The target was a nucleotide pyrophosphohydrolase from Actinomycetes. Its site was largely helical, with an aromatic and aliphatic patch beside a cluster of acidic side chains.

Target sequence: MQCVMQFHRAFGLPGAARPCVAQVPPQLFELRIALLVEEVQEFADAARSGDIVALADALADIAYVTYGAALTYGIDLDAVLREIHRSNMSKLGPDGRPVMRSDGKVLKPITYRRPDVKAVLAVQLPLPFEDTL

Starting minibinder, 92 residues: SLQRAVRLAKLALKVLRYYLRQRKAAGNKMTKRLKNLKKAAASLAKKAFRLMKKYDPEYAKYSDDKIASMLDSDEGIEKLMKELKKFIDKYQ

Structure prediction before any mutation:
Amino acid sequence: MQCVMQFHRAFGLPGAARPCVAQVPPQLFELRIALLVEEVQEFADAARSGDIVALADALADIAYVTYGAALTYGIDLDAVLREIHRSNMSKLGPDGRPVMRSDGKVLKPITYRRPDVKAVLAVQLPLPFEDTL
Amino acid sequence: SLQRAVRLAKLALKVLRYYLRQRKAAGNKMTKRLKNLKKAAASLAKKAFRLMKKYDPEYAKYSDDKIASMLDSDEGIEKLMKELKKFIDKYQ
């Protein structure tokens, strides 16, 4: 998150300090869409060519652009990812393994909780950079 | 820095490539989505070329107005993309 914030500040790329969608103008979200689509295409090309250096570069660029989109919308993506991870890990039993019925069906343990992204955004503190939207 | 100029040129190249592809897919229709994408491409290309000319005077010939007019044709967009790629390859 910090590296991407430094880049956006240095190049005057606009973003929000708090979660927002209505304040993001169409030219800005079209920019974010374009960047994401092109990075995924570069990953696909690298994977098909078998070039491990190009593959690692493309994956890093996807992550970089993803965090850039989050900054545009004022989203603390690290906090959202922690909530997604917490929910995923709540699918495991106390031994750290999936809970299986005797017929092989995967059960949801009583500890399972769906991700609550709305709550994460509702309690988010302002991001540590200037709101430029 | 020169590395900032290379990174910005890479971003501009990606957005121009996407814009050219979307423009060809839409034929001669300039939808509201394409107009907004064109504005984004123009803004980023202008920023990239302004910074690039600080490190290589060859790029001084690309004014904001010239870049804007070049975005009105597939040929102009392709030329901008070639110029960005040339800068990236030279200084990467």

Every structure and effect reported here came from computational prediction, and none was measured.

The binder's first helix lay across target Phe7, Phe11, Leu31 and Leu35, and its Lys14, Arg17 and Arg21 formed salt bridges with the target's Glu38, Glu39, Glu42 and Asp61. The second helix met target Pro26, Gln27, Glu30 and Leu31. Each candidate was made from, and compared with, the best design so far, called the incumbent.

## Candidate 1

Tyr18→Met/Arg21→Asn was expected to be a much weaker binder than the start. On the first helix, Tyr18 had rested against target Ala34, Val37 and Glu38, while Arg21 paired with that same glutamate. The candidate could not be placed reliably, so the cost of losing the ring, the charge or both was only an inference.

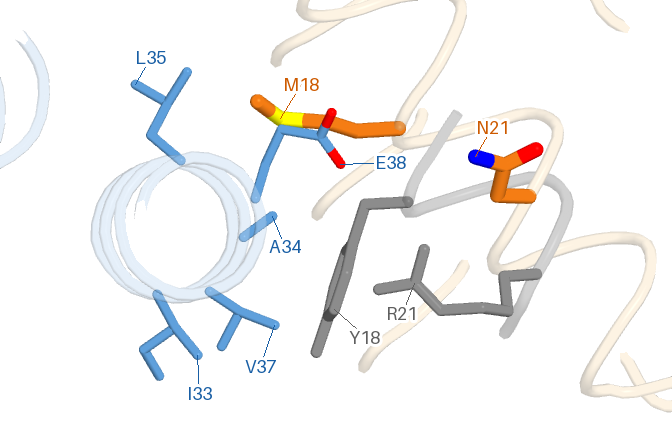
Tyr18→Met/Arg21→Asn near target Ala34, Val37 and Glu38, with old side chains gray, new ones orange and target residues blue. Here and below, any dashes link polar atoms that lie close in one sampled model; a bond that most other predictions lack is treated as absent in the text.

## Candidate 2

Val15→Phe/Lys47→Leu also gave a much weaker predicted binder, with no dependable pose. Val15 had sat against target Leu31 and Leu35, and Lys47, on the second helix, had grazed target Phe11 and Gly12. A phenyl ring may have been too large for the valine's space, though removing the lysine could also have mattered.

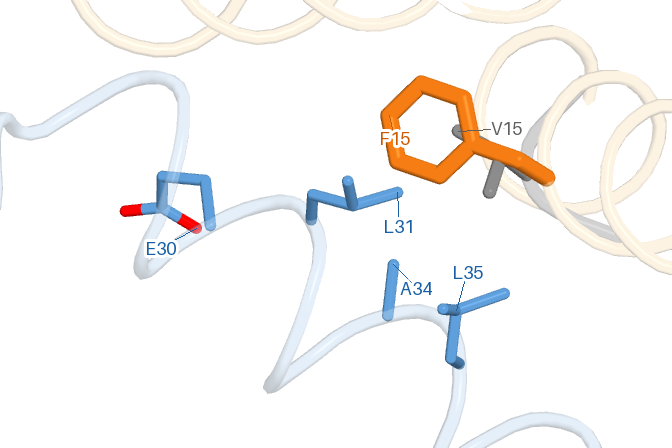
Val15→Phe beside target Leu31 and Leu35.

## Candidate 3

With Arg21→Ile/Leu44→Met, a weaker binder was expected. Isoleucine gave up the salt bridge to target Glu38 and found no lasting contact. Met44 engaged target Leu31 more fully than leucine had, and binder Lys47 gained a hydrogen bond to the backbone of target Phe11. The lost charge pair plausibly outweighed those gains.

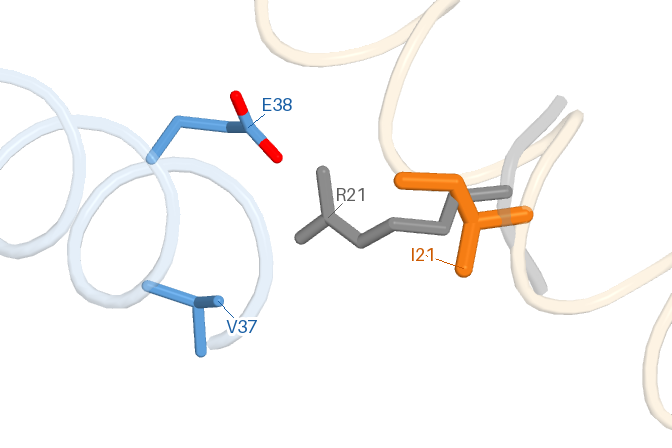
Arg21→Ile near target Val37 and Glu38.

## Candidate 4

Arg7→Asn/Asn36→Ser was expected to bind about as well as the incumbent. Asn7 lost the arginine's contact with target Phe7, whereas Ser36 stayed against target Pro26. Neither original side chain appeared essential, but the swaps were not kept.

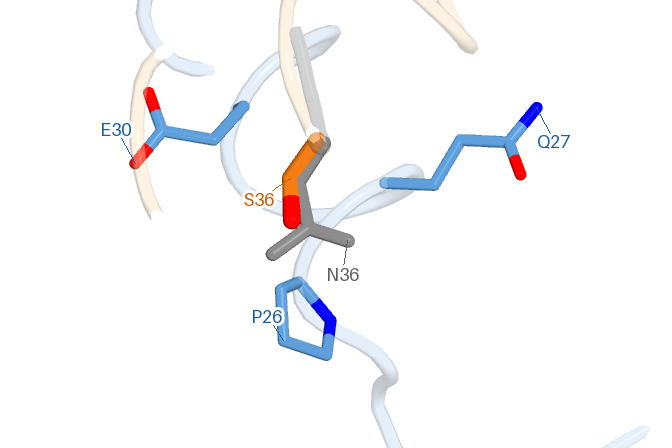
Asn36→Ser near target Pro26, Gln27 and Glu30.

## Candidate 5

The prediction for Leu34→Gly/Asn36→Gly was a far weaker binder. Asn36 had touched target Pro26, Leu34 had made no consistent target contact, and the new complex was too uncertain to interpret. Two nearby glycines may have loosened the second helix, or Leu34 may have supported the binder's own fold.

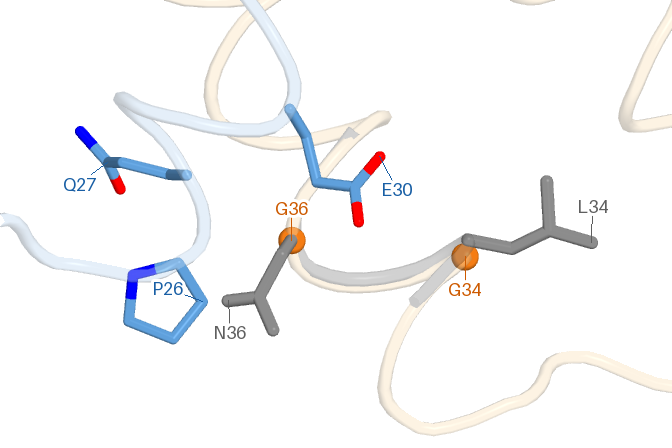
Leu34→Gly/Asn36→Gly laid onto the earlier design's pose, near target Pro26, Gln27 and Glu30.

## Candidate 6

Arg33→Tyr left expected binding about level. The arginine had met only target Glu30, while the ring also reached Pro26 and Gln27, and the pose shifted. Binder Arg7 gained a salt bridge to target Asp61 and contact with target Tyr64, and binder Leu8 reached target Phe7. In exchange, binder Val15 left target Leu35, and binder Tyr18 left target Val37 and Glu38. These changes seemed to cancel, and the start remained the incumbent.

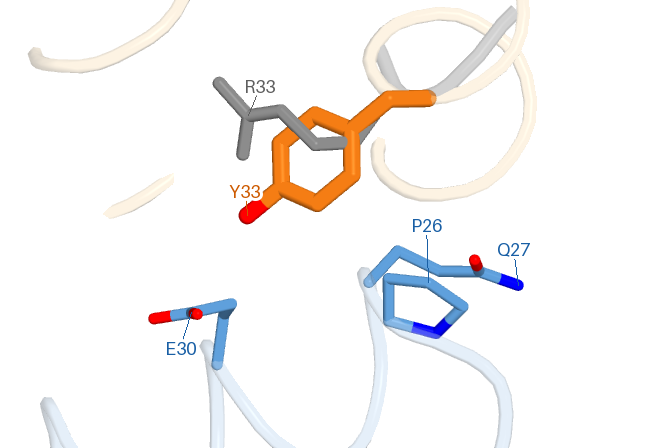
Arg33→Tyr near target Pro26, Gln27 and Glu30, with the old binder laid onto the new pose.

## Candidate 7

Arg4→Met/Ser43→Asp was expected to be a stronger binder and became the incumbent. Met4 still lay against target Ala10 and Phe11, although the arginine's hydrogen bond to the Ala10 backbone was gone. Asp43 brushed target Gln27, where serine had made no regular contact. Target Phe11 also gained a backbone hydrogen bond from binder Lys47 and packing from binder Leu51. A flexible, nonpolar methionine may have suited this aromatic patch better than a charge, but neither swap was tested alone.

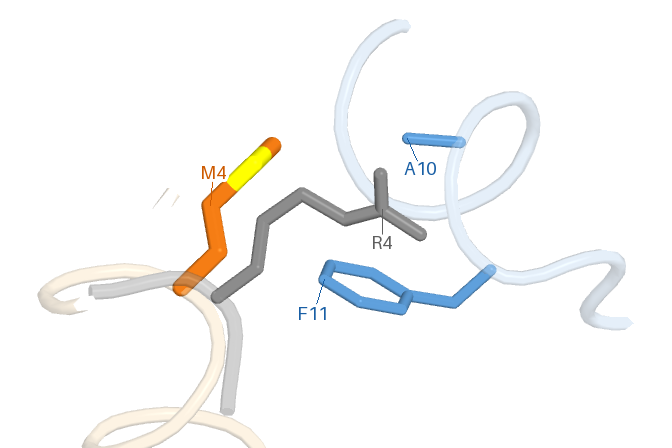
Arg4→Met beside target Ala10 and Phe11.

## Candidate 8

Lys39→Tyr was predicted to bind much like the new incumbent and was set aside. On the second helix, tyrosine preserved the packing against target Gln27 but not the lysine's hydrogen bond to it. Binder Lys47 also lost its bond to the target Phe11 backbone, suggesting that neither bond was decisive here.

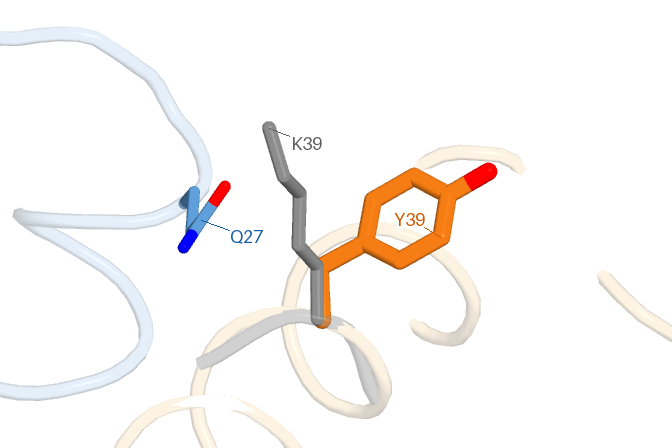
Lys39→Tyr beside target Gln27.

## Candidate 9

Leu20→Arg made no appreciable difference to expected binding and was not retained. Neither side chain at this first-helix position held a target contact, so the added charge was probably too remote to use the acidic cluster.

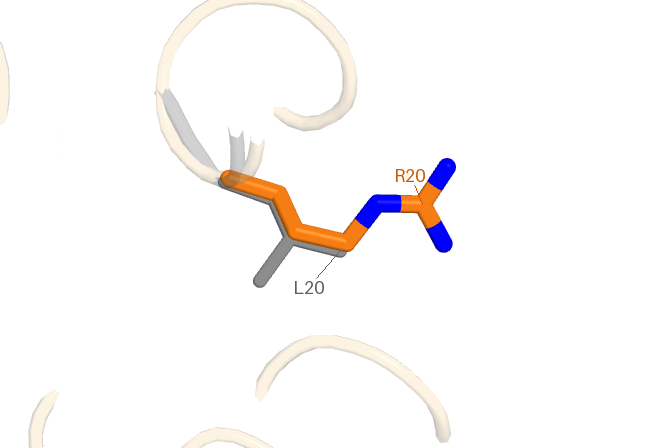
Leu20→Arg, with no target residue near enough to draw.

## Candidate 10

Leu8→His/Leu44→Asp produced a weaker predicted binder. His8 still met target Phe11, and Asp44, like the leucine, only skimmed target Leu31. Elsewhere, binder Leu11 lost target Phe7, binder Asn36 lost target Gln27, and binder Lys47 lost its backbone hydrogen bond to target Phe11. Both swaps put polar groups beside hydrophobic surface, where shedding water would probably have gone unrewarded.

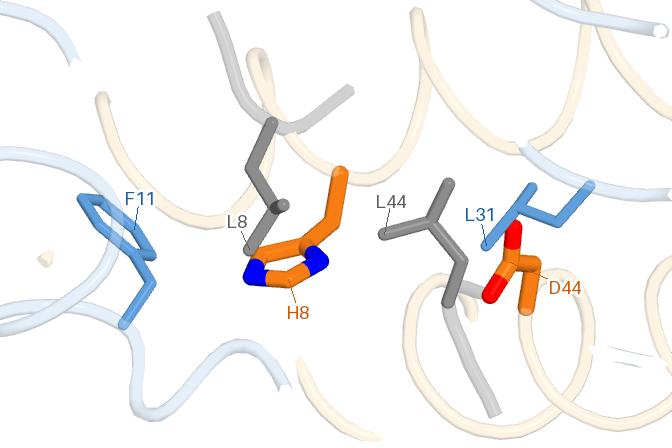
Leu8→His/Leu44→Asp near target Phe11 and Leu31.

## Candidate 11

For Tyr18→Met/Lys39→Ser, the expectation was a much weaker binder. Met18 kept target Ala34 and Glu38 but traded Val37 for Leu35, while Ser39 touched target Gln27 without the former hydrogen bond. Binder Met4 gained target Phe7, but binder Lys14, Val15 and Leu37 lost packing against target Glu38, Leu35 and Glu30, respectively. Both candidates carrying Met18 had fared badly, suggesting that a ring helped seat the first helix, although each included another swap.

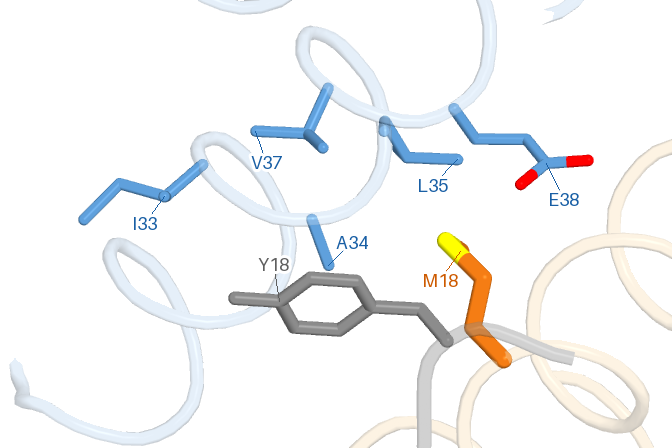
Tyr18→Met among target Ala34, Leu35, Val37 and Glu38.

## Candidate 12

Arg7→Pro was expected to be a comparable binder and was not adopted. Proline lay against target Phe7, as arginine had. It usually strains a helix, and the contacts did not explain why it was tolerated here.

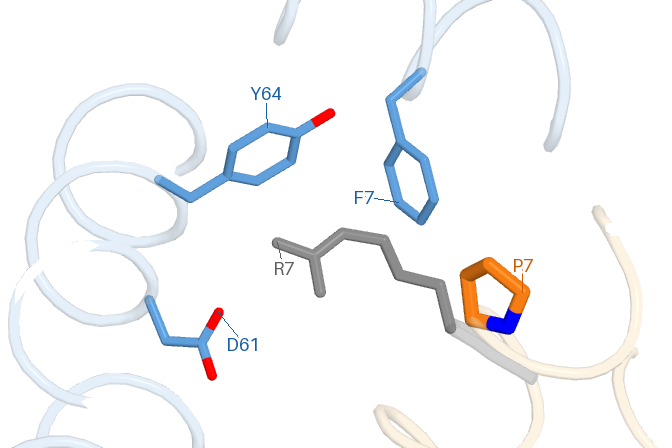
Arg7→Pro near target Phe7, Asp61 and Tyr64.

## Candidate 13

Ala40→Gly yielded a stronger predicted binder and was carried forward. Alanine had pressed against target Leu31, whereas glycine only grazed that residue and target Gln27. Binder Leu44 now packed against target Leu31, and binder Met4 and Leu8 reached target Phe7. Binder Asn36 lost target Gln27, and the bond from binder Lys47 to the target Phe11 backbone disappeared. Removing one methyl group may have let both helices settle more snugly on the hydrophobic patch.

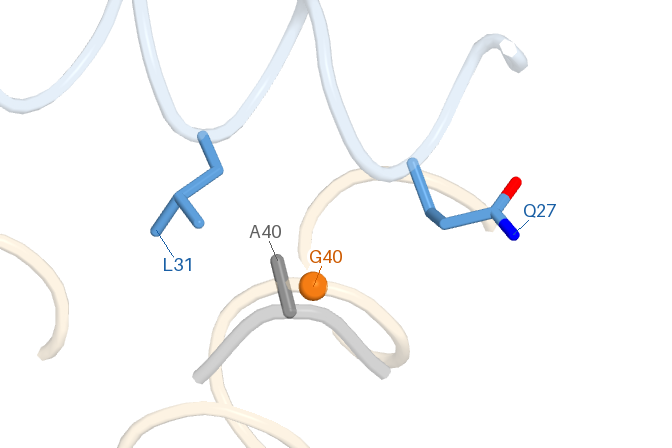
Ala40→Gly beside target Gln27 and Leu31.

## Candidate 14

Ala5→Thr/Leu51→Tyr was expected to be a much stronger binder and replaced the incumbent. Both swaps bordered target Phe11: Thr5 made a glancing contact that alanine had lacked, and Tyr51 took over the leucine's packing. Binder Lys47 moved its backbone hydrogen bond from target Gly12 to Phe11 and also lay against that residue, while binder Val15 lost target Leu35. Contact between aromatic rings was a plausible source of the gain, but the swaps' shares were not separated.

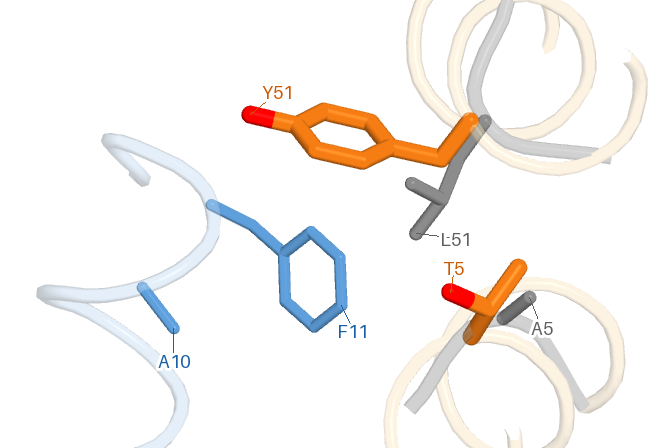
Ala5→Thr/Leu51→Tyr near target Ala10 and Phe11.

## Candidate 15

After Ala12→Gly/Arg33→Glu, predicted binding was essentially unchanged, and the incumbent stayed. Binder position 12 had no persistent target contact either way. Glu33 retained only a faint contact with target Glu30, where arginine had packed. Tolerance of a charge reversal suggested that this position contributed little.

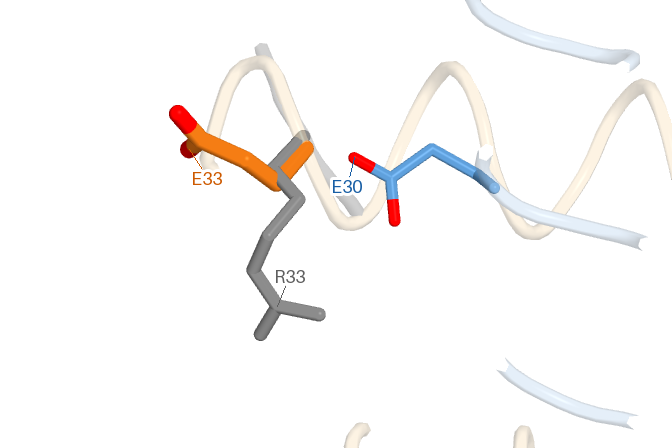
Arg33→Glu beside target Glu30.

## Candidate 16

Tyr18→Phe/Arg33→Lys was expected to bind on a par with the incumbent and was not kept. Phenylalanine preserved the contacts with target Ala34, Val37 and Glu38, while Lys33 met target Glu30 more lightly than arginine had. Set against the methionine candidates, this implied that the ring at binder position 18 mattered and its hydroxyl was dispensable.

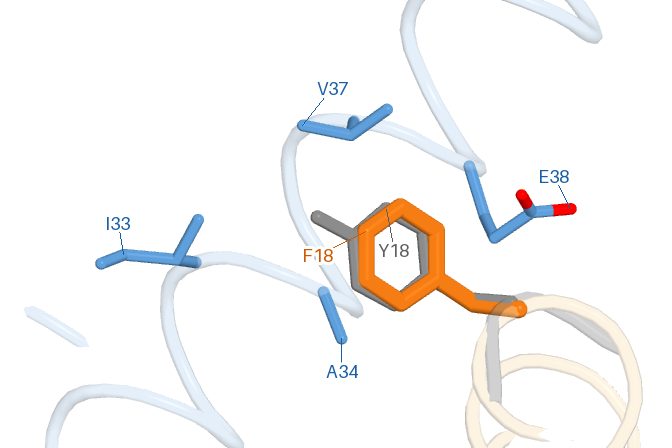
Tyr18→Phe near target Ala34, Val37 and Glu38.

## Candidate 17

Met4→Ile/Leu37→Ala came out as a far weaker predicted binder. Ile4 retained target Phe7 and Phe11, but Ala37 scarcely reached target Glu30, against which leucine had rested. Binder Val15 regained target Leu35. Lost bulk at position 37 was the more visible explanation, although branched isoleucine may also have fitted the rings less well than methionine.

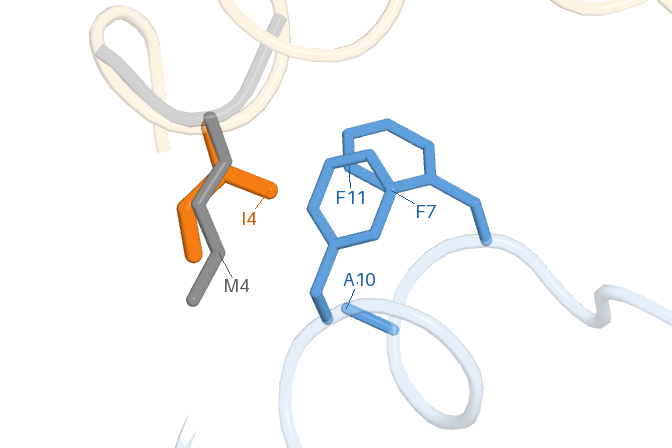
Met4→Ile near target Phe7, Ala10 and Phe11.

## Candidate 18

Thr5→Ala/Lys39→Ala was expected to be a weaker binder. Binder position 5 stayed in marginal contact with target Phe11, while Ala39 lost most of the lysine's contact with target Gln27. Since tyrosine had been tolerated at 39, reach may have mattered more than charge, though losing the threonine could also have contributed.

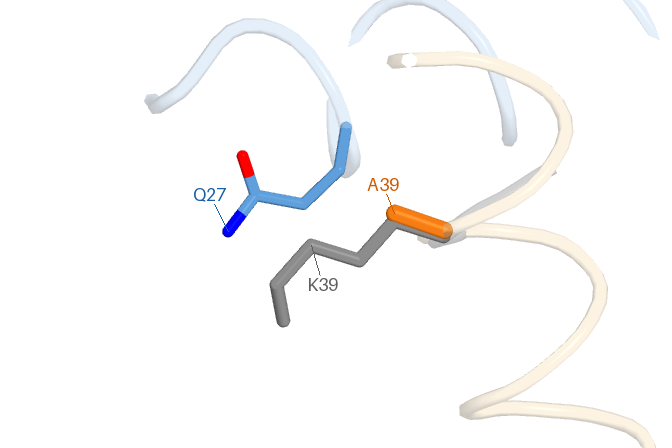
Lys39→Ala beside target Gln27.

## Candidate 19

With Leu11→Glu/Gln92→Asn, an equally strong binder was expected, and the incumbent stood. Glu11 kept the leucine's contacts with target Phe7 and Leu35, and binder Val15 regained target Leu35. The binder's terminal residue made no stable target contact in either form. Glutamate's methylene groups may have stood in for leucine, but the contacts left the tolerance of its charge unexplained.

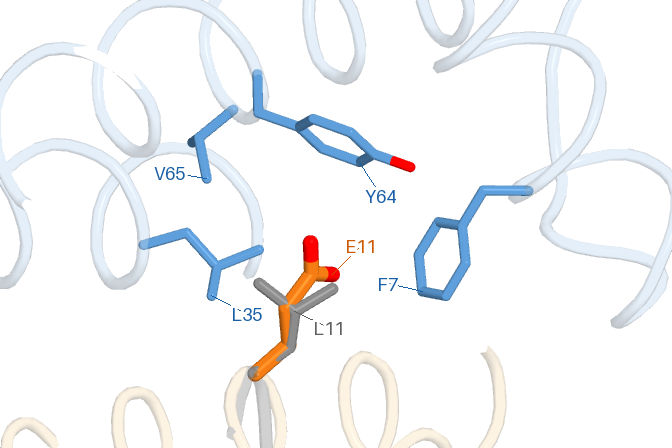
Leu11→Glu among target Phe7, Leu35, Tyr64 and Val65.

## The final design and the target's preferences

Candidate 14 was the best overall, carrying Arg4→Met/Ala5→Thr/Ala40→Gly/Ser43→Asp/Leu51→Tyr. It was expected to be a much stronger binder than the start, and its interface was modelled with confidence.

Final sequence: SLQMTVRLAKLALKVLRYYLRQRKAAGNKMTKRLKNLKKGAADLAKKAFRYMKKYDPEYAKYSDDKIASMLDSDEGIEKLMKELKKFIDKYQ

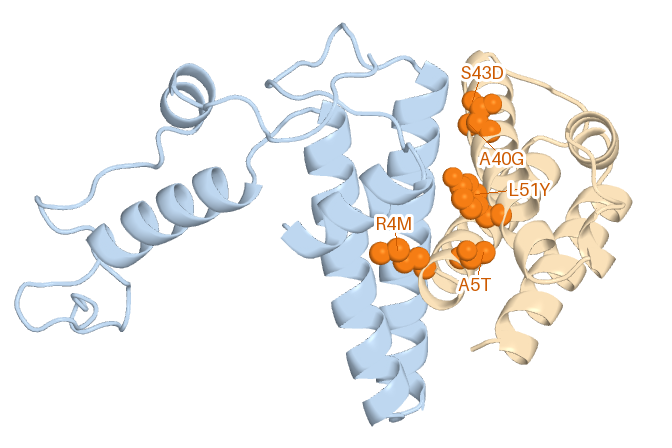
The final complex, with the target pale blue, the binder pale orange and side chains that differ from the start as orange spheres.

The predictions favored enclosing target Phe7 and Phe11 with nonpolar and aromatic side chains, supplied by binder Met4, Leu8 and Tyr51, with binder Lys47 bonding to the target backbone. At the acidic cluster, the favored design presented positive charges from binder positions 7, 14, 17 and 21, although 7 was replaceable and 14 and 17 were never varied. Elsewhere on the binder, the predictions favored glycine at 40 and, on the less certain evidence of paired swaps, an aromatic ring at 18, a compact hydrophobic residue at 15, leucine's bulk at 37 and a long side chain at 39.

Binder positions 11, 20 and 33 tolerated quite different chemistry. The predictions disfavored candidates that made 8 and 44 polar together, put glycines at both 34 and 36, or removed the ring at 18 or the charge at 21.